Fitting a nanobody to the loops of a Rieske protein

This site on a Rieske (2Fe-2S) protein from Planctomycetota mixes nonpolar side chains with charged residues and exposed backbone. A binder has to cover the greasy parts while finding partners for the polar groups it takes out of water.

The target sequence, possibly one domain of the protein: MAAVNLIEATAVPTGQAAEVVANGRIFAVFNVDGQFRVIDGICPHAGGPLGKGMLRGNIVTCPWHGWQFNVESGHHCLNQRLCQKTYDSRVENNQVVIDLE

The starting nanobody: QVQLVESGGGVVQPGRSLRLSCAASGSTSGIQGMGWYRQAPGKQRELVASILVENGNTNYADSVKGRFTISRDNSKNTMYLQMNSLKPEDTAVYYCYALVLDEDNPEYLSFNQYWGQGTQVTVSS

The two are predicted to dock like this:
Amino acid sequence: MAAVNLIEATAVPTGQAAEVVANGRIFAVFNVDGQFRVIDGICPHAGGPLGKGMLRGNIVTCPWHGWQFNVESGHHCLNQRLCQKTYDSRVENNQVVIDLE
Amino acid sequence: QVQLVESGGGVVQPGRSLRLSCAASGSTSGIQGMGWYRQAPGKQRELVASILVENGNTNYADSVKGRFTISRDNSKNTMYLQMNSLKPEDTAVYYCYALVLDEDNPEYLSFNQYWGQGTQVTVSS
Repeated sequence: MAAVNLIEATAVPTGQAAEVVANGRIFAVFNVDGQFRVIDGICPHAGGPLGKGMLRGNIVTCPWHGWQFNVESGHHCLNQRLCQKTYDSRVENNQVVIDLE
Repeated sequence: QVQLVESGGGVVQPGRSLRLSCAASGSTSGIQGMGWYRQAPGKQRELVASILVENGNTNYADSVKGRFTISRDNSKNTMYLQMNSLKPEDTAVYYCYALVLDEDNPEYLSFNQYWGQGTQVTVSS
């Protein structure tokens, strides 16, 4: 496991999402009432950027075709078998940090 | 494991065309979708176009609609990006990606991202 800095925590205000490139991968970072949630950022439907989606509570809506995911669990809201991978995050030195293999 | 190799980049004048290729090899049967991101100097990597393997449906960023066409040759596991009417703002490194079904957790439909090394496209007079 290696620590990876994704984005400055202050760059993602509460209720906002951000698309992040780190270690050659696309992540989506969400601030839900001060809690940072991180999932894989490419929507499996059509490749839409989940980090540019509309966040309301724990639910992100993909901007391309409106698929909705719970950002805490990673699950698609209508088909629980569809699941974006999630990453436990922490804030260190104003950075949202995850551990990657 | 899936390996992706891009080709077809180059230097062209504005208004001209280029065709990018992305060849996939390895365990390609699990590929759900493929697409292109690009990264211009000093900017973040951004989505350009995508294609679903299942049905061939395509999607495009607004900045390239009507000018770029993504396609895929299923028999060769190769994806293409036809770039017409190129503009200086299209100058970037173009990366192909694939979403591949994660077989380690068969109870869920989750996908891993695989990326190529990138190919440079420069549009200048």

Structures and binding changes alike came from a model's predictions for each variant, not from measurements. Numbering is sequential along each chain and follows no antibody scheme. Each variant was built on and compared with the best design so far, called the reference.

The first variant was S50Q+Y97F+L109Y. Binder S50 had hydrogen-bonded to the backbone of target A46, Y97 had touched target I42, and L109 had paired backbones with target R81 and C83. Predicted affinity fell sharply. No reliable pose emerged, leaving the cause unclear.

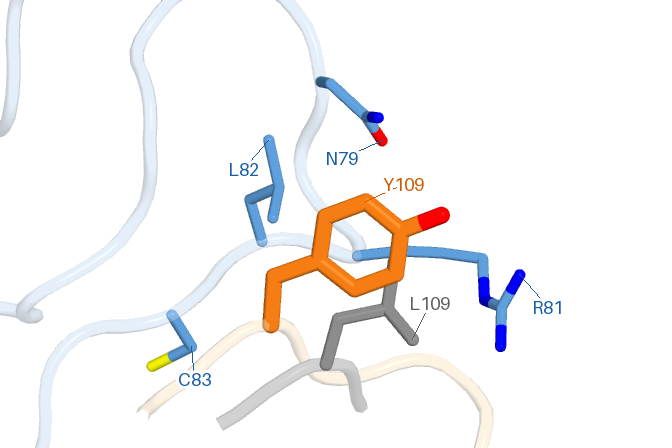
L109Y overlaid on the earlier pose, with the old side chain gray, the new one orange and target N79, R81, L82 and C83 blue. Throughout, dashed lines are the polar contacts of just the one model drawn; a bond that most other predictions lack is treated as absent in the text.

N59S+L99Y replaced an asparagine contacting target W64 and H65 and a leucine against target I42. It ranked far lower. The serine kept only W64, while the tyrosine added hydrogen bonds to the target backbone at A46 and G47. Binder L52 and Y97 lost packing, which may have outweighed those bonds.

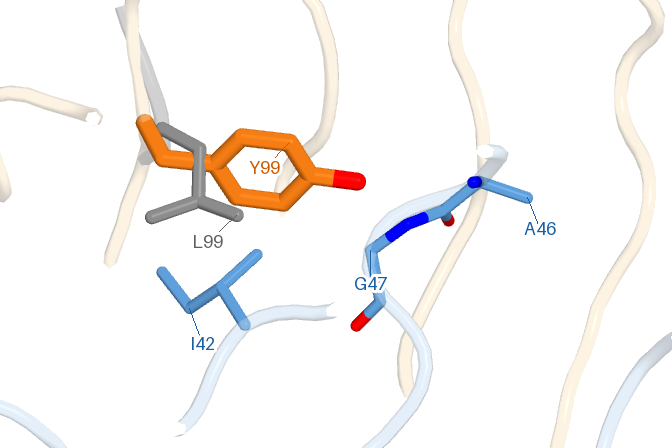
L99Y near target I42, A46 and G47, with the old binder overlaid on the new pose.

In F111L+Q113W, the original phenylalanine had rested on target P44, and the glutamine on target I26 and I42, with a hydrogen bond to the I26 backbone. The pair was predicted to impair binding severely. The complex was too uncertain to implicate either replacement.

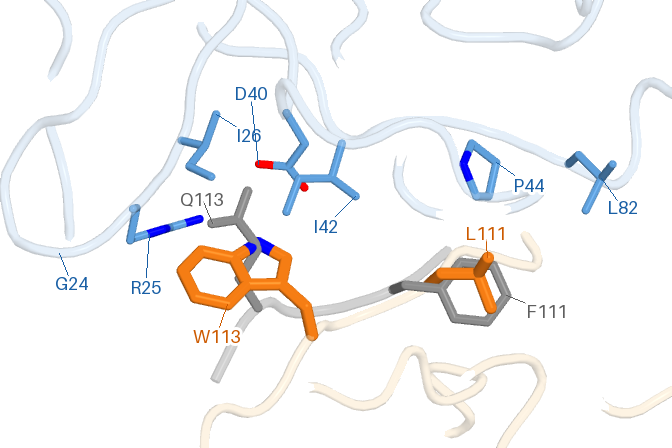
Q113W and F111L among target I26, I42, P44 and L82.

S50Y+L52M+D102G altered the serine bonded to target A46, a leucine on target H45 and an aspartate salt-bridged to target K85. Predicted affinity fell steeply. The binder shifted, the tyrosine met target W64, the methionine met A46, and the glycine held nothing. Added bulk or the missing polar bonds could have been responsible.

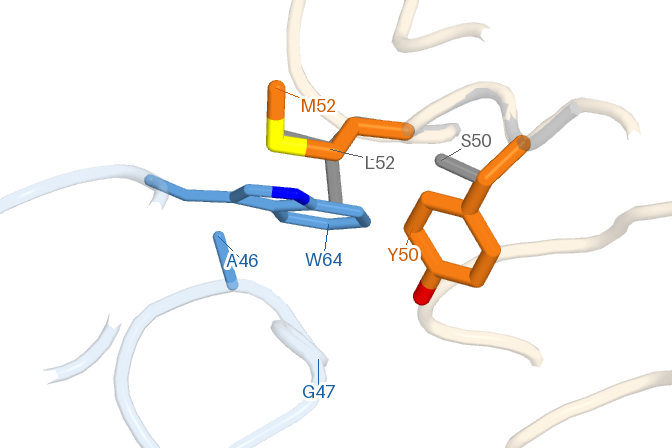
S50Y and L52M near target A46, G47 and W64, with the old binder overlaid on the new pose.

Q32E+G33I changed the first binding loop, CDR1, where the glutamine had only grazed target P44 and the glycine had no lasting contact. This variant ranked higher and became the reference. E32 found no steady partner, but I33 covered target P44, A46 and G47, and binder Q44 bonded to the backbone of target E19. Filling the space beside the glycine probably outweighed contacts lost at target H45, H65 and R81, although neither replacement was tried alone.

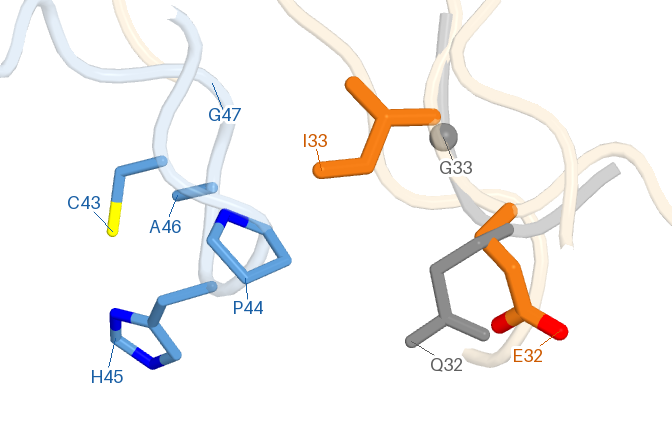
G33I and Q32E beside the target loop from C43 to G47.

Next came N59F+F111M, at residues that had leaned on target W64 and P44, respectively. It ranked much lower and could not be placed reliably, so contacts offered no explanation.

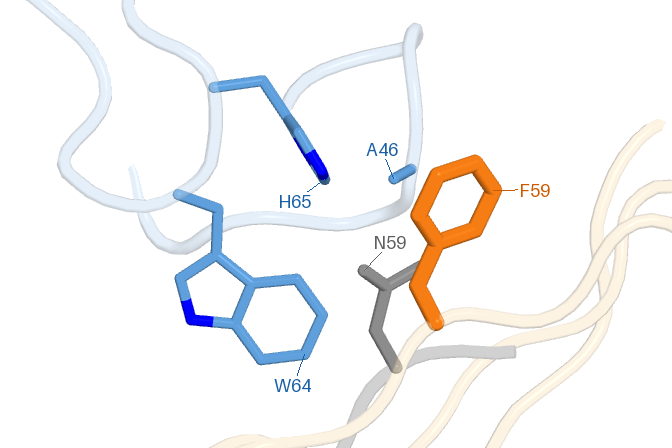
N59F near target A46, W64 and H65.

L109V+S110L lay in the long CDR3 loop, where L109 had paired with the backbone of target R81 and C83, and S110 had bonded to C83 and touched target K85. Predicted affinity fell a long way. The valine kept only the C83 backbone pairing, and the new leucine lay against target D40 and K85. The pose shifted and binder I33 lost target P44 and G47, suggesting that the disturbance spread across the interface.

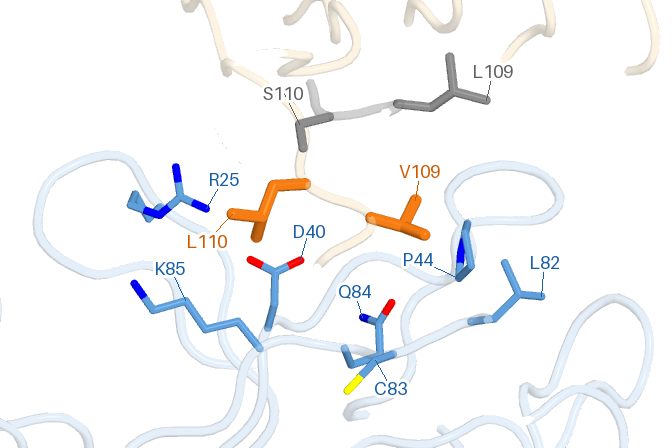
L109V and S110L near target D40, P44, L82, C83 and K85, with the old binder overlaid on the new pose.

I33L+Y97R+L99H replaced residues that together covered target I42, P44, A46 and G47. It was predicted to impair binding greatly. No dependable pose was found, but charged or polar groups may have suited this largely nonpolar patch poorly.

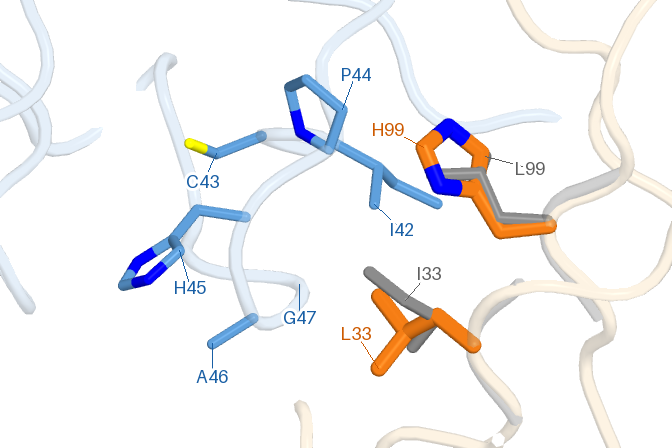
I33L and L99H along target I42 through G47.

With L99P+Y108D, the outgoing leucine had touched target I42 and P44, and the tyrosine target H75, R81 and C83. The variant ranked far lower, and its placement was uncertain. Proline might have distorted the loop, while aspartate offered much less packing surface.

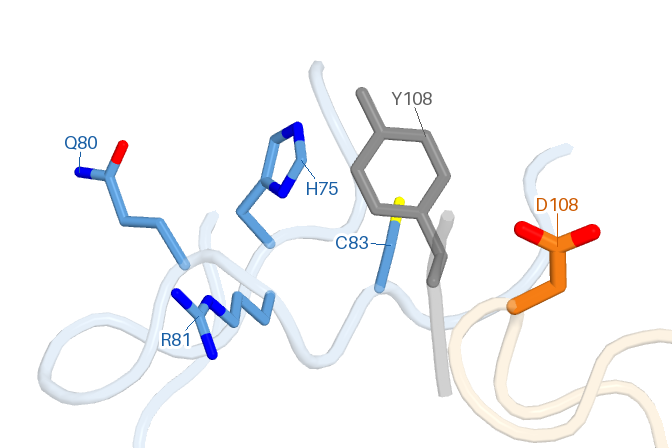
Y108D beside target H75, Q80, R81 and C83.

Y97H+Q113R changed two neighbours of target I42, the glutamine also being bonded to target I26. Predicted affinity fell heavily. Without a trustworthy structure, the two effects could not be separated.

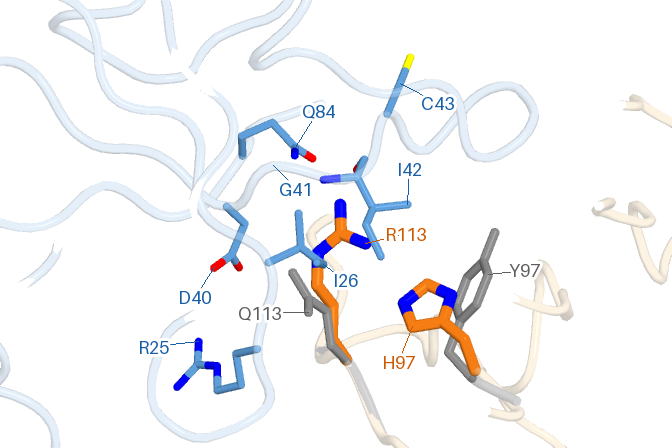
Q113R and Y97H overlaid on the earlier pose, near target I26, D40 and I42.

Y97T+D102Y exchanged the tyrosine on target I42 and the aspartate paired with target K85. It ranked far below the reference, with no convincing pose. Reduced packing and a lost salt bridge were both possible causes.

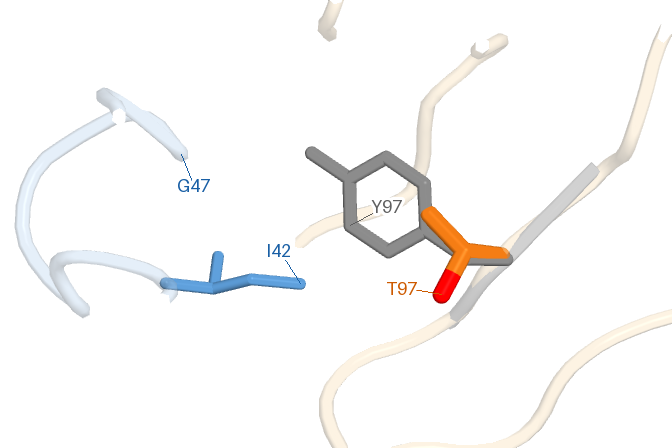
Y97T overlaid on the earlier pose, near target I42 and G47.

Y97M+P106E replaced that same tyrosine on target I42, along with a proline that had just brushed target R81. Predicted affinity rose, and both replacements were carried forward. M97 still touched I42, E106 had no steady partner, and some packing on target R81 and K85 disappeared. Flexible methionine may have fitted I42 better, but the contacts did not explain the gain.

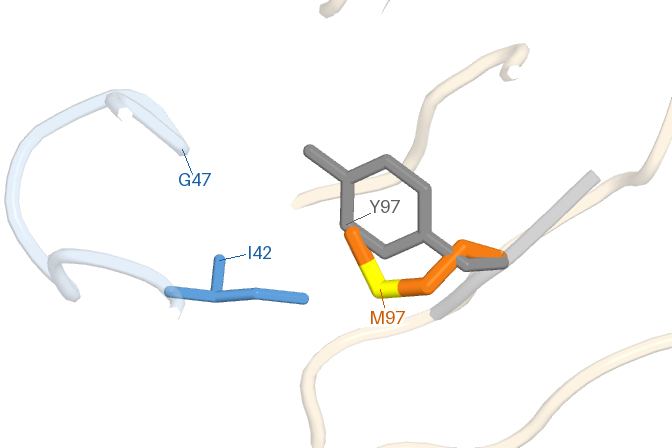
Y97M beside target I42 and G47.

I33V+L109I+N112P involved the isoleucine over target P44, A46 and G47, the leucine along target R81 to C83, and an asparagine bonded to target K85. Predicted affinity was essentially unchanged, so the reference stayed. V33 reached only A46 and P112 had no lasting contact, while I109 preserved the backbone pairing and added packing on R81. A new bond from binder R45 to target G24 may have helped offset the losses.

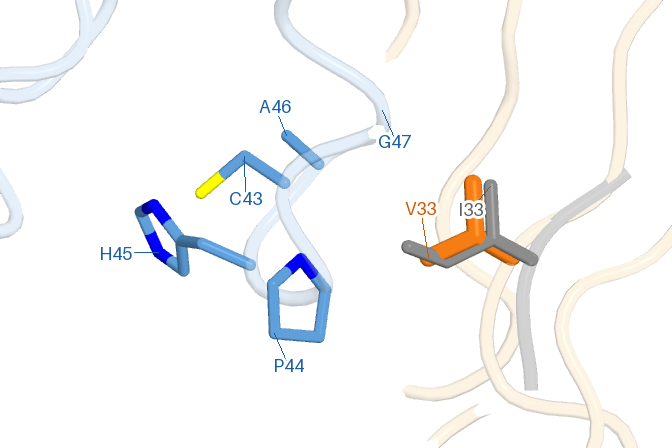
I33V beside target P44, A46 and G47.

In E32K+N57E+S110L, only the serine had held steady contacts, with target C83 and K85. The combination was predicted to improve binding and became the reference. K32 settled against target P44, E57 hydrogen-bonded to target H65, and L110 lay on target C83 and Q84. Recruiting two idle positions plausibly helped. S110L had also appeared in a much poorer variant, so its value may have depended on its neighbours.

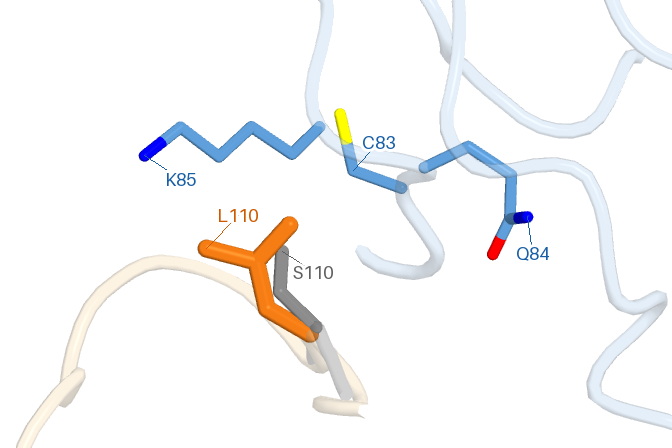
S110L beside target C83, Q84 and K85.

I33D+F111Y swapped the isoleucine on target P44, A46 and G47 and the phenylalanine on target P44 and L82. It ranked lower. The tyrosine retained both partners, whereas the aspartate kept only A46, pointing to lost nonpolar coverage as the likelier cause.

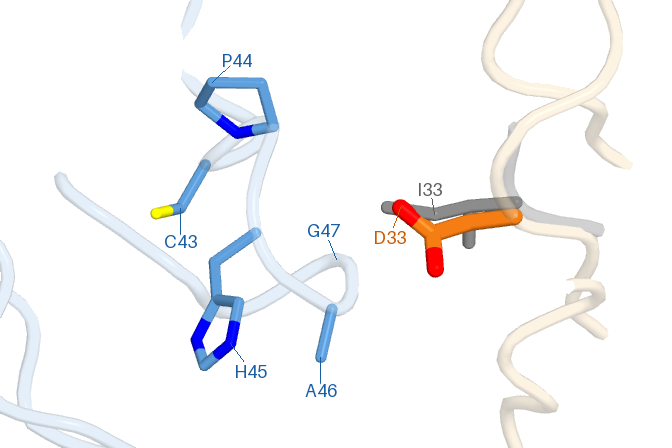
I33D beside target P44, A46 and G47.

L99F+L109Y put aromatic rings in place of leucines, one on target I42 and P44, the other along target R81 to C83. Predicted affinity fell. Both positions kept their partners and contacts were added elsewhere, so no clear explanation appeared.

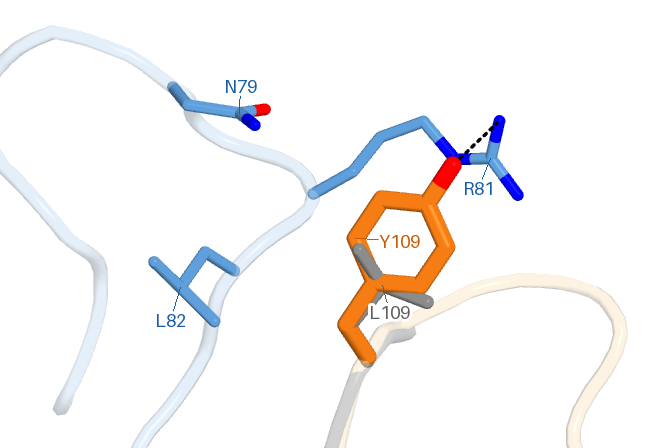
L109Y near target N79, R81 and L82.

I33F+M97A+Y108R changed the isoleucine over target P44, A46 and G47, the methionine on target I42, and the tyrosine on target H75 and R81. It ranked far lower. F33 extended to I42, but A97 lost contact and R108 touched only target C83. Binder Q44 and E57 also lost their hydrogen bonds. The larger ring and gains elsewhere apparently could not compensate.

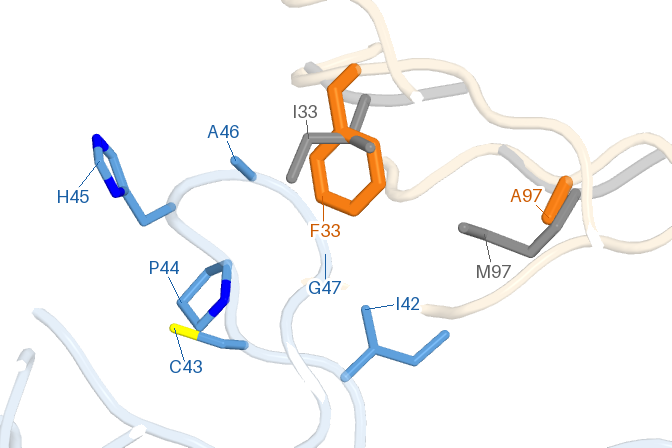
I33F and M97A along target I42 through G47.

The best design was therefore Q32K+G33I+N57E+Y97M+P106E+S110L relative to the start. It ranked far higher than the starting nanobody, with a confidently modelled interface.

Its sequence: QVQLVESGGGVVQPGRSLRLSCAASGSTSGIKIMGWYRQAPGKQRELVASILVENGETNYADSVKGRFTISRDNSKNTMYLQMNSLKPEDTAVYYCMALVLDEDNEEYLLFNQYWGQGTQVTVSS

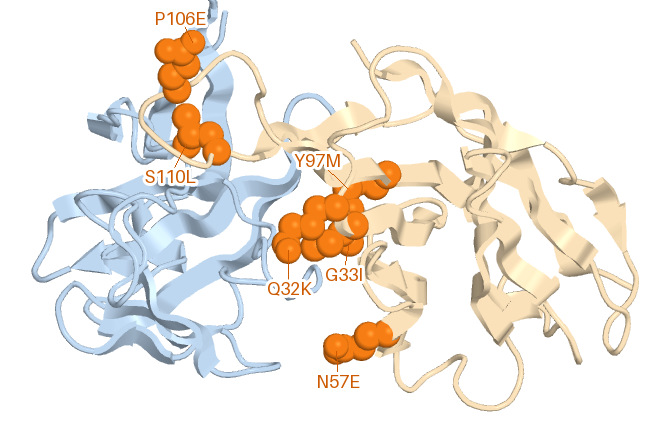
The final complex, with the target pale blue, the binder pale orange and side chains that differ from the start as orange spheres.

The predictions favored nonpolar coverage of target I42, P44, A46 and G47, supplied by binder I33, M97, L99 and F111. Valine at 33 was tolerated in one combination, and methionine was the only replacement at 97 found in an improved variant. Alongside this patch, they favored leucine or isoleucine at binder 109, pairing backbones with target R81 and C83, flanked by aromatic Y108 and, in the final setting, L110.

Polar anchors completed the preferred interface: binder S50, Q113 and W115 bonded to the target backbone at A46, I26 and G24, while binder E57 reached target H65 and N59 lay against target W64. The results argued against charge at binder 33 or 97, small side chains at 97, rings at 99, and larger residues at 50 or 113. Because every variant combined replacements, these preferences were inferred from groups, and additional contacts alone did not guarantee higher predicted affinity.